Q: The target is the FeS cluster biogenesis domain-containing protein from Dehalococcoidia bacterium DG_22.

Target sequence: MVTVTDRATQELRNMLAEASPEEGQTLRLVARAEGGFAVGLDQVRGDDKVVEAGGERVLVIASGLAETLEGAVIDVQETETGPKLTIS

Starting nanobody, numbered sequentially along its chain: QVQLQESGGGLVQAGGSLRLSCAASGSISSYYDMGWYRQAPGKEREFVAAILSDGSTYYADSVKGRFTISRDNAKNTVYLQMNSLKPEDTAVYYCAVSKSGTGLLLYWGQGTQVTVSS

Modelled complex:
């Protein structure tokens, strides 16, 4: 199970609103080349791991990535260059 | 909002080359990192290459030495030169951008199909 902190949930909701999603879209977690993670709008797939907060879908993770992240906690850390997703 | 338009996809034989282009609306030279992701049918979207606003470049191991990313700030365009193509490179290729500094939220285009036949 992947856990998302309250702070990360709020930031994901803020980013989702900023991205202006269409019906059936939410944020998808992707890995970055330089390390770490980012999110982008995508359609929800039938085999995605769906993360909800307050009954609202906020993040989807592809099943393969979700398996590698089993037991992980998704949080957000403020940095000098803005918020950064952390996974521990 | 950044709007992205990919082009340059197509069908090519193994060993061949293609150059993908992605035009972005707005200025990209001062505050956007740009890159490419790809997604084969039934697979996850995976990173291919990135060029940061400071000019640094990064490549997935599977494409290093074969693909070259570059950008033309005067045209707000990022390019992916793909050489020595293999059937396993077959995918929809997505241009991606994010603001430098935050980097957390990616915007992507509609994608362009690249098909490499053996």
């Amino acid at each position: 199970m992947v856990t998302v902190t309250d702070r990360a949930t709020q930031e994901l909701r803020n980013m989702l609103a900023e991205a202006s999603p269409e019906e059936g879209q939410t944020l998808r977690l992707v890995a970055r080349a330089e390390g770490g993670f980012a999110v982008g709008l995508d359609q929800v797939r039938g085999d995605d791991k769906v993360v909800e907060a307050g009954g609202e879908r906020v993040l989807v993770i592809a099943s393969g990535l979700a398996e590698t992240l089993e037991g992980a906690v998704i949080d957000v850390q403020e940095t000098e260059t803005g918020p950064k997703l952390t996974i521990s | 909002q950044v709007q992205l338009q990919e082009s340059g996809g197509g069908l090519v034989q193994a060993g061949g080359s293609l150059r993908l282009s992605c035009a972005a609306s707005g200025s990209i030279s001062s505050y956007y990192d740009m890159g490419w992701y790809r997604q084969a049918p039934g697979k996850e979207r995976e990173f291919v290459a990135a060029i940061l606003s400071d000019g640094s470049t990064y490549y997935a191991d599977s494409v290093k030495g074969r693909f070259t990313i570059s950008r033309d700030n005067a045209k707000n365009t990022v390019y992916l030169q793909m050489n020595s193509l293999k059937p396993e490179d077959t995918a929809v290729y997505y241009c991606a951008v994010s603001k430098s500094g935050t980097g957390l939220l990616l915007y992507w285009g509609q994608g362009t199909q690249v098909t490499v036949s053996s």

A: All structures here are models, and every effect on binding is predicted from them rather than measured.

Q: What happens when the binder's CDR3 takes Thr102 to Leu and Gly103 to Phe?

A: Predicted affinity is lower. Originally, Thr102 pairs backbone to backbone with the target's loop residue Thr81, and the Gly103 backbone hydrogen-bonds to the target's Arg32. The mutant has no reliable pose, so neither mutation can be singled out, and the starting design stays.

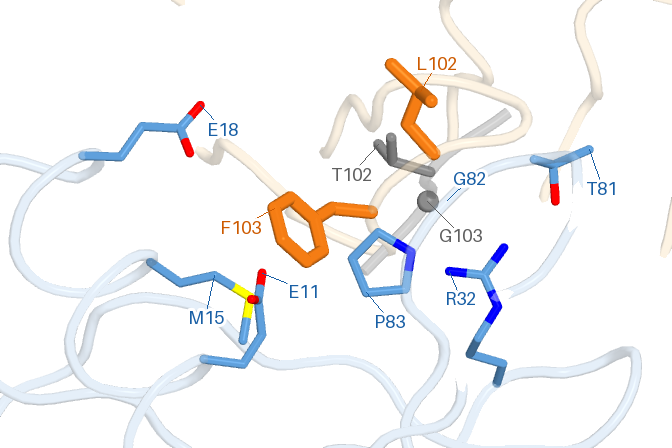
Thr102 to Leu and Gly103 to Phe, laid onto the earlier pose near target Arg32 and Thr81, with old side chains gray, new ones orange and target residues blue. Throughout, dashed lines are the polar contacts of just the one model drawn; a bond that most other predictions lack is treated as absent in the text.

Q: What about Gly103 to Ser with Leu104 to Val?

A: Predicted affinity is about the same. Ser103 keeps the backbone bond to the target's Arg32. Val104 still pairs with the target's Val39 backbone and packs against Met15 and Leu85, but no longer reaches Pro83. The binder's Tyr37 also loses its hydrogen bond to target Ala31. A shorter hydrophobic side chain seems tolerable at 104, but neither mutation is kept.

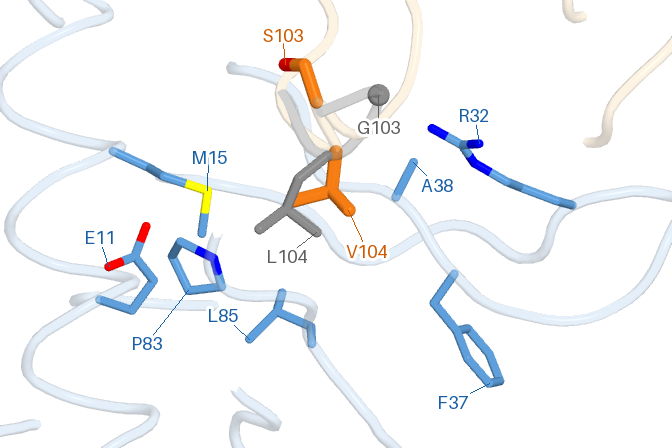
Gly103 to Ser and Leu104 to Val, with target Met15, Arg32, Pro83 and Leu85.

Q: Further along CDR3, how do Leu105 to Met and Leu106 to Pro fare?

A: They come out behind in the prediction. Leu105 normally rests against the target's helical Glu18 and Ala19 and its strand residue Val39, while Leu106 packs on Ala38 and pairs with the Val39 backbone. Proline lacks the amide hydrogen used in strand pairing, which may contribute, though the mutant's placement is too uncertain to tell.

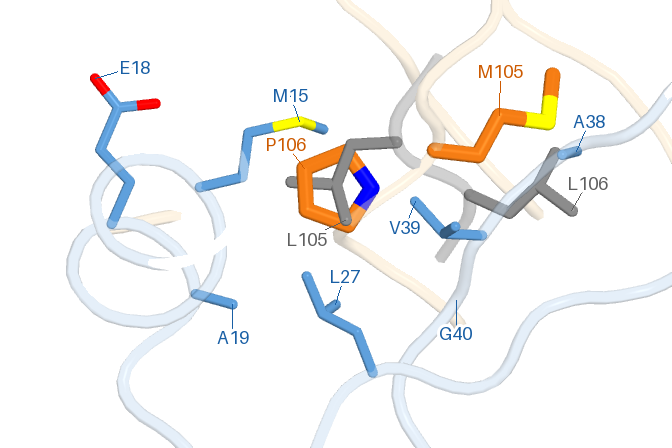
Leu105 to Met and Leu106 to Pro, with target Glu18, Ala19, Ala38 and Val39.

Q: And Leu106 to Gly with Tyr107 to Asn?

A: Predicted affinity drops, and the model finds no dependable pose. Glycine removes the side chain that covers the target's Ala38 and makes the backbone more flexible. Tyr107 only grazes target Glu18, so losing the leucine is a plausible cause, but an unproven one.

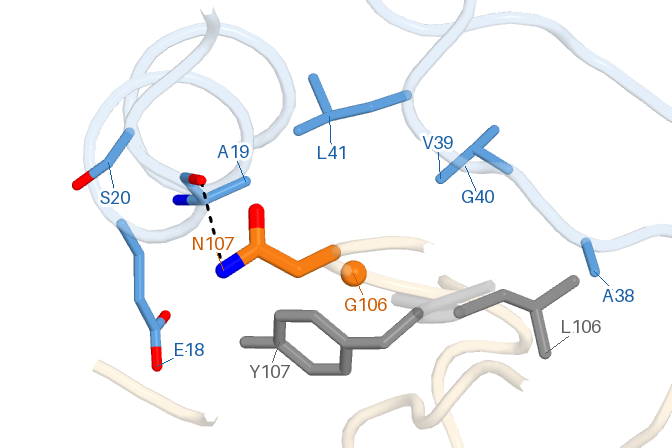
Leu106 to Gly and Tyr107 to Asn, with target Glu18, Ala38 and Val39.

Q: What comes of Asp33 to Glu in CDR1, together with Gly103 to Asp?

A: The prediction is essentially level. Asp33 only brushes the target's Arg32, whereas the longer Glu33 forms a salt bridge with it. Asp103, however, loses the backbone bond to Arg32 and sits near the like charge of target Glu18. Packing also disappears between binder Tyr58 and target Ala33, and between binder Leu104 and target Met15. Gains and losses may cancel.

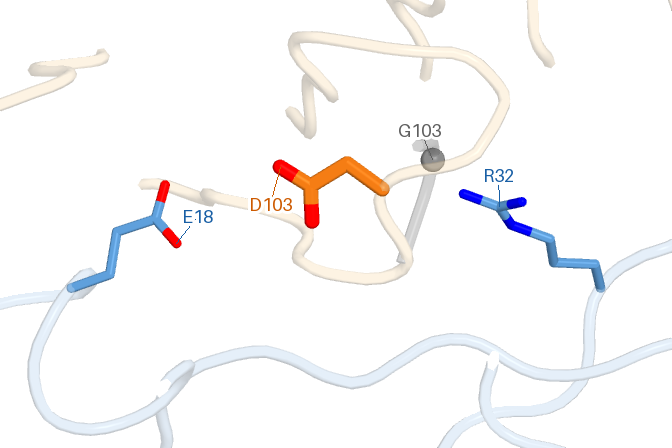
Gly103 to Asp, with target Glu18 and Arg32.

Q: Suppose CDR3 takes Leu105 to Phe and Tyr107 to Phe?

A: This mutant falls behind in the prediction and cannot be placed with confidence. Position 107 loses only a hydroxyl from a lightly touching residue. At 105, a rigid ring replaces the leucine fitted against the target's Glu18, Ala19 and Val39, so that spot may be particular about shape.

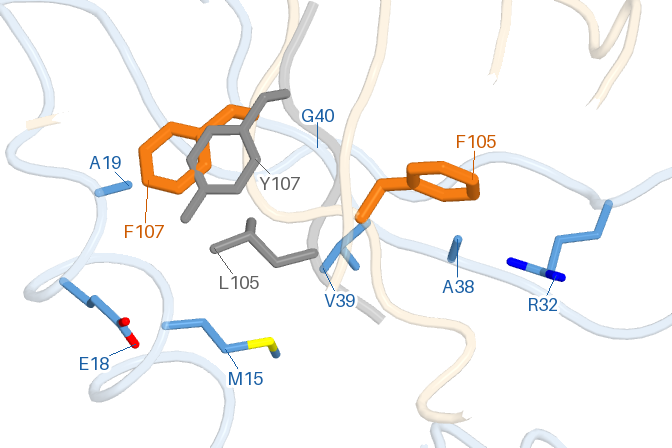
Leu105 to Phe and Tyr107 to Phe, with target Glu18, Ala19 and Val39.

Q: How about Thr57 to Ile in CDR2 and Ser100 to Arg in CDR3?

A: Predicted affinity hardly moves. Neither position holds a steady contact with the target, before or after. The binder's Leu105 gains packing against target Met15, without evident benefit.

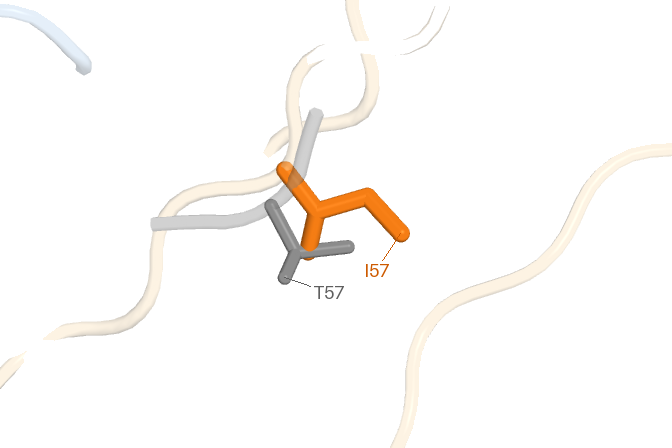
Thr57 to Ile, with no target residue close enough to draw.

Q: What does Tyr58 to Gln in CDR2 do alongside Leu106 to Pro?

A: The pair lowers predicted affinity and leaves no trustworthy pose. It removes the ring lying against the target's Ala33 and Glu34, as well as the leucine on Ala38. Both mutants with Pro106 behave this way, which casts suspicion on that position without isolating it.

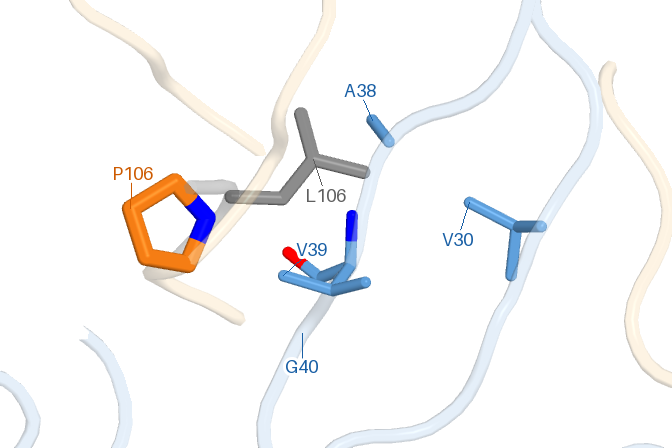
Leu106 to Pro, laid onto the earlier pose near target Ala38 and Val39.

Q: And Ser30 to Arg in CDR1 with Gly101 to Glu in CDR3?

A: They come out about even in the prediction. Position 30 makes no lasting target contact either way. The Gly101 backbone hydrogen-bonds to the target's Thr81, and Glu101 gives that up with no replacement, so the bond appears dispensable.

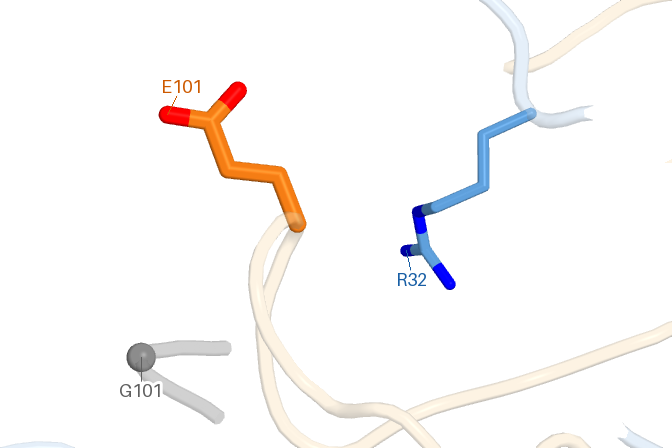
Gly101 to Glu near target Arg32, with the old binder laid onto the new pose.

Q: What is the outcome for Leu104 to Phe with Leu106 to Glu?

A: Lower predicted affinity, with no settled pose. Both leucines pair with the target's Val39 backbone; Leu104 also packs among Met15, Pro83 and Leu85, and Leu106 against Ala38. A larger ring might crowd the first site, and a charge is probably ill suited to the nonpolar second.

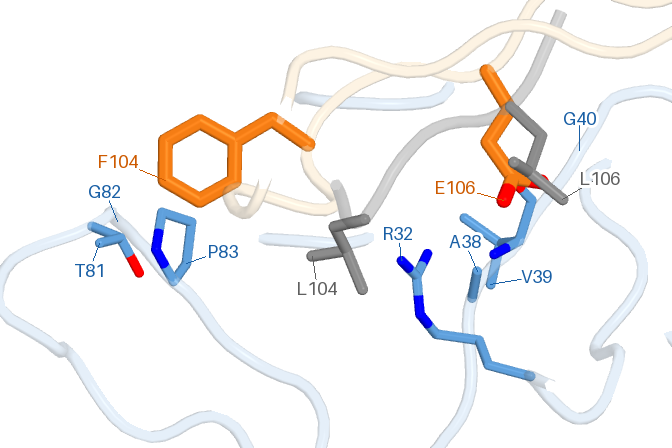
Leu104 to Phe and Leu106 to Glu, laid onto the earlier pose near target Ala38, Val39 and Pro83.

Q: How does Gly103 to Tyr with Tyr107 to Phe compare?

A: Predicted affinity is roughly unchanged, so the starting design remains the best design so far. Tyr103 trades the backbone bond to the target's Arg32 for packing against it, and Phe107 loses the faint contact with target Glu18. Since an aromatic at 103 and Phe107 are tolerated here, the earlier setbacks with similar mutations more likely come from their partners, Leu102 and Phe105.

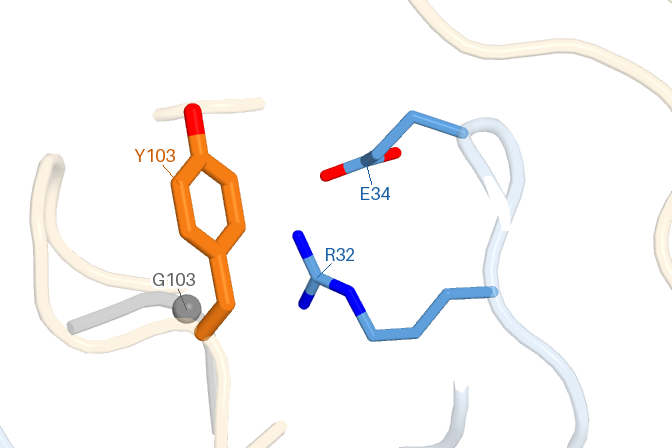
Gly103 to Tyr, with target Arg32 and Glu34.

Q: What about Gly101 to Glu with Thr102 to Ser?

A: This mutant comes out ahead in the prediction and becomes the best design so far. Glu101 merely skims the target's Thr81. Ser102 keeps the backbone pairing with Thr81, adds packing on Gly82 and Pro83, and makes a backbone hydrogen bond to Lys84. The binder's Leu105 also reaches target Met15. Glu101 brings no gain alongside Arg30, so the smaller serine may be helping by nestling closer to the loop, though it is never tested alone.

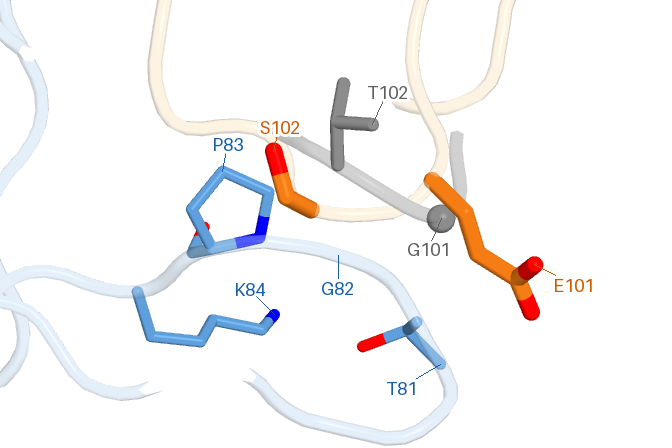
Gly101 to Glu and Thr102 to Ser, with target Thr81, Gly82, Pro83 and Lys84.

Q: From that design, what follows from Glu101 to His and Ser102 to Glu?

A: Predicted affinity is lower. His101 makes a backbone bond to the target's Arg32 and packs on Glu34, while Glu102 hydrogen-bonds to Thr81 and forms a salt bridge with Lys84. But the backbone pairing with Thr81 and the packing on Gly82 and Pro83 are gone, as is binder Leu105's contact with target Met15. A close fit to this loop seems worth more than a charge pair.

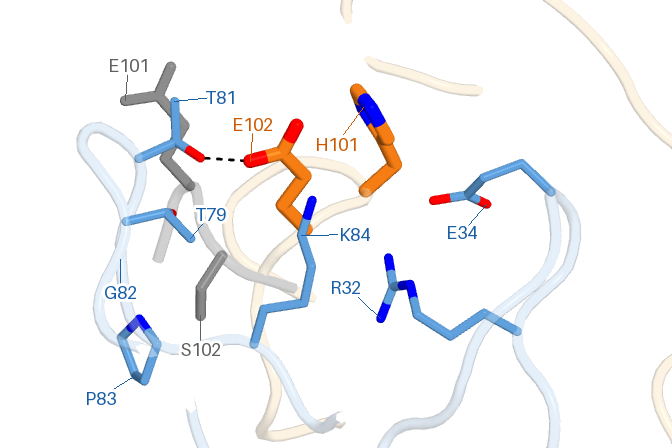
Glu101 to His and Ser102 to Glu, with target Arg32, Glu34, Thr81 and Lys84.

Q: And Ser102 to Ala with Tyr107 to Leu?

A: That pair comes out far behind in the prediction, without a credible pose. Alanine removes the hydroxyl beside the target's Thr81 to Lys84 stretch, and leucine replaces a ring lightly touching target Glu18 and Ala19. Being small may not suffice at 102, but either mutation could be responsible.

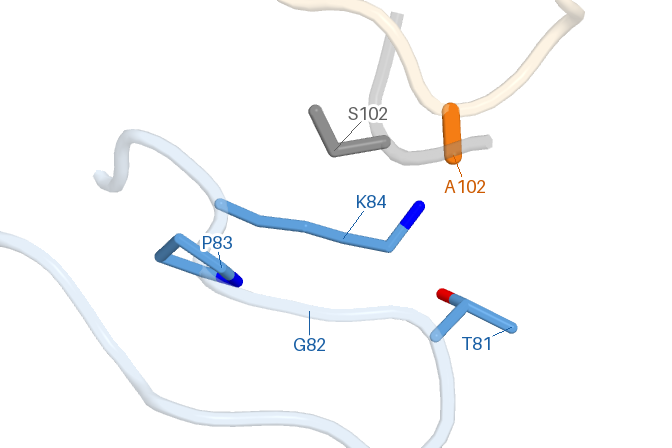
Ser102 to Ala, with target Thr81, Gly82, Pro83 and Lys84.

Q: How do Tyr58 to Phe and Leu106 to Arg do?

A: Predicted affinity is much lower, and the pose is unresolved. In the best design so far, Tyr58 scarcely meets the target's Glu34, so its hydroxyl seems a small loss. The likelier problem is exchanging the leucine on target Ala38 for a long, charged side chain.

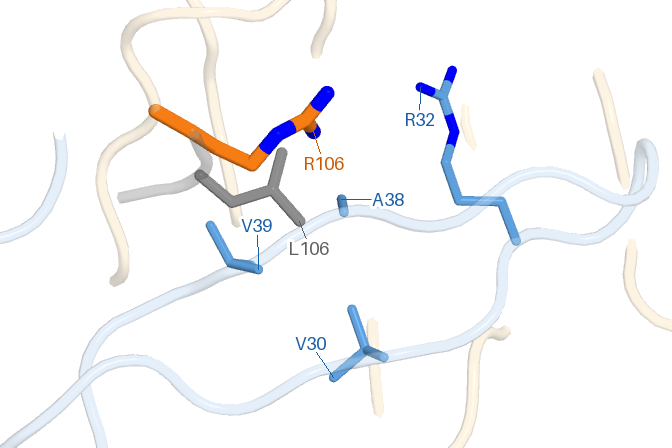
Leu106 to Arg, laid onto the earlier pose near target Ala38 and Val39.

Q: What about Tyr59 to Leu in CDR2 with Tyr107 to Asn?

A: The prediction puts this mutant behind. Position 59 has no steady target contact in either form. Asn107 loses the light touch on the target's Glu18 and Ala19, binder Leu105 stops packing on both, and binder Ser102 loses its bond to target Lys84. A ring at 107 may help hold CDR3 against the helix, which would fit the tolerance of phenylalanine.

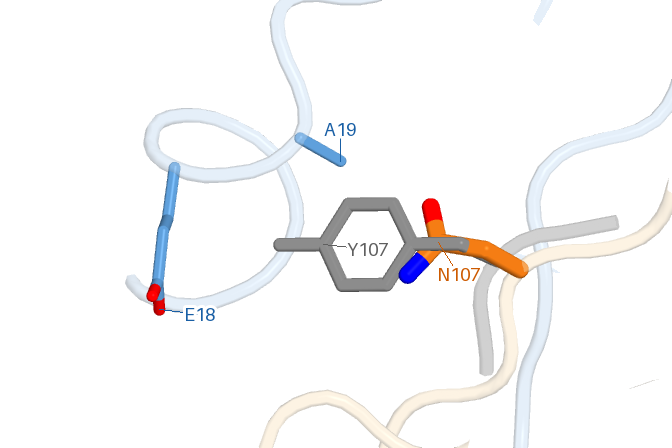
Tyr107 to Asn, with target Glu18 and Ala19.

Q: What happens with Tyr32 to Pro in CDR1 and Ser53 to Arg in CDR2?

A: Predicted affinity is higher, and both mutations are carried forward. The contacts do not explain it: neither position steadily touches the target, before or after, and the binder even loses Ser102's bond to target Lys84 and Leu105's packing on target Ala19. An indirect effect on loop shape is possible.

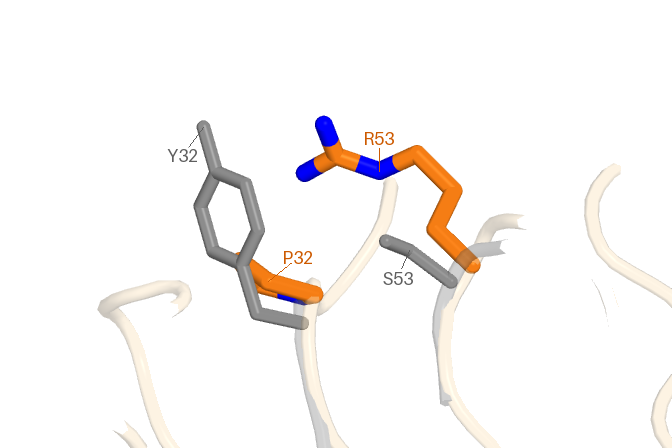
Tyr32 to Pro and Ser53 to Arg, with no target residue close enough to draw.

Q: Building on that, what about Tyr58 to Met and Ser100 to Thr?

A: The mutant comes out ahead in the prediction and is now the best design so far. Position 58 shifts its light contact from the target's Ala33 and Glu34 to Arg32 and Ala33. Thr100 grazes target Thr81, Gly82 and Pro83, where serine had no steady contact. Binder Glu101 gains backbone pairing with Thr81, and binder Leu104 adds packing on target Ala38. CDR3 may be better seated, though the credit cannot be divided.

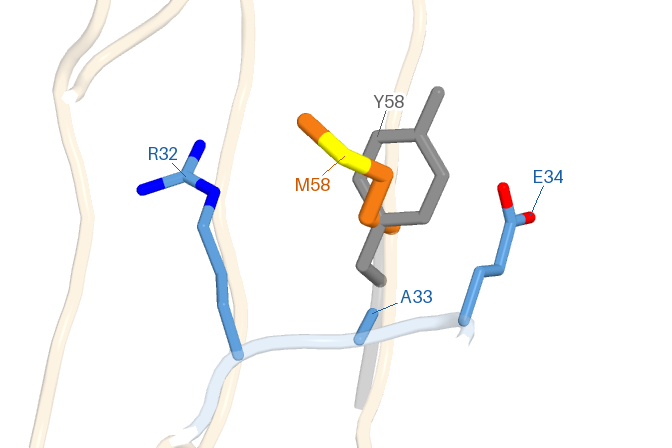
Tyr58 to Met, with target Arg32, Ala33 and Glu34.

Q: And Asp33 to Leu with Ser102 to Thr?

A: Predicted affinity falls, so neither is kept. Asp33 by now forms a salt bridge with the target's Arg32, which uncharged leucine cannot make. Thr102 still hydrogen-bonds to the target's Pro83 backbone and gains a backbone bond to Arg32, but loses the pairing with Thr81 and the packing on Lys84. Either loss could matter.

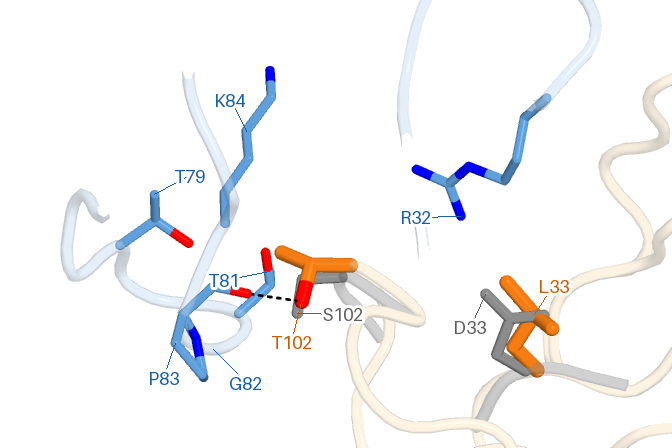
Asp33 to Leu and Ser102 to Thr, with target Arg32, Thr81, Pro83 and Lys84.

Q: Which design is best overall?

A: The one carrying Tyr32 to Pro, Ser53 to Arg, Tyr58 to Met, Ser100 to Thr, Gly101 to Glu and Thr102 to Ser. Its predicted affinity is far higher than the starting design's, and its interface is modelled with confidence.

Final sequence: QVQLQESGGGLVQAGGSLRLSCAASGSISSYPDMGWYRQAPGKEREFVAAILRDGSTMYADSVKGRFTISRDNAKNTVYLQMNSLKPEDTAVYYCAVSKTESGLLLYWGQGTQVTVSS

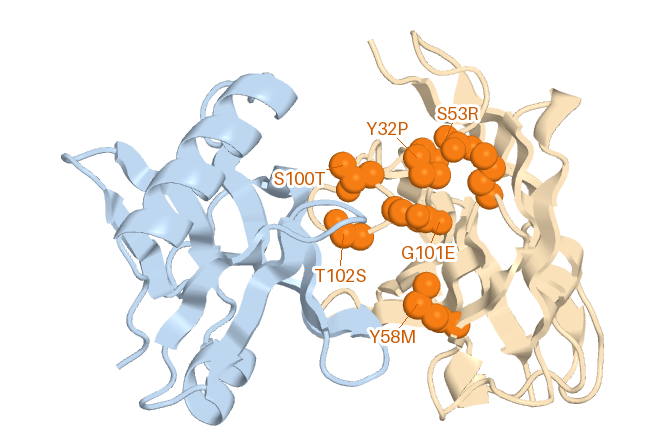
The whole final complex, with the target pale blue, the binder pale orange and side chains that differ from the start as orange spheres.

Q: What does this target want from a binder?

A: The predictions favor a CDR3 that pairs with the target's Val39 backbone through binder positions 104 and 106. They favor an aliphatic side chain at 104, against target Met15, Pro83 and Leu85, and leucines at 105 and 106, against the target's helix and Ala38 respectively. Small, polar serine suits 102, bonding to the target's Thr81 and Pro83 backbones. An acid at 33 complements target Arg32, and an aromatic suits 107, where tyrosine ultimately hydrogen-bonds to target Glu18. Position 103 is comparatively permissive.

The framework, never mutated here, supplies the rest: binder Tyr37 and Trp108 pack on target Val30, Trp108 bonds to the target's Leu41 backbone, binder Phe47 covers target Arg32 and Ala33, and binder Glu44 pairs with target Arg45.

With the caveat that mutations always come in pairs, the predictions argue against proline, glycine or charge at 106, phenylalanine at 104 or 105, leucine, glutamate or alanine at 102, and losing the ring at 107.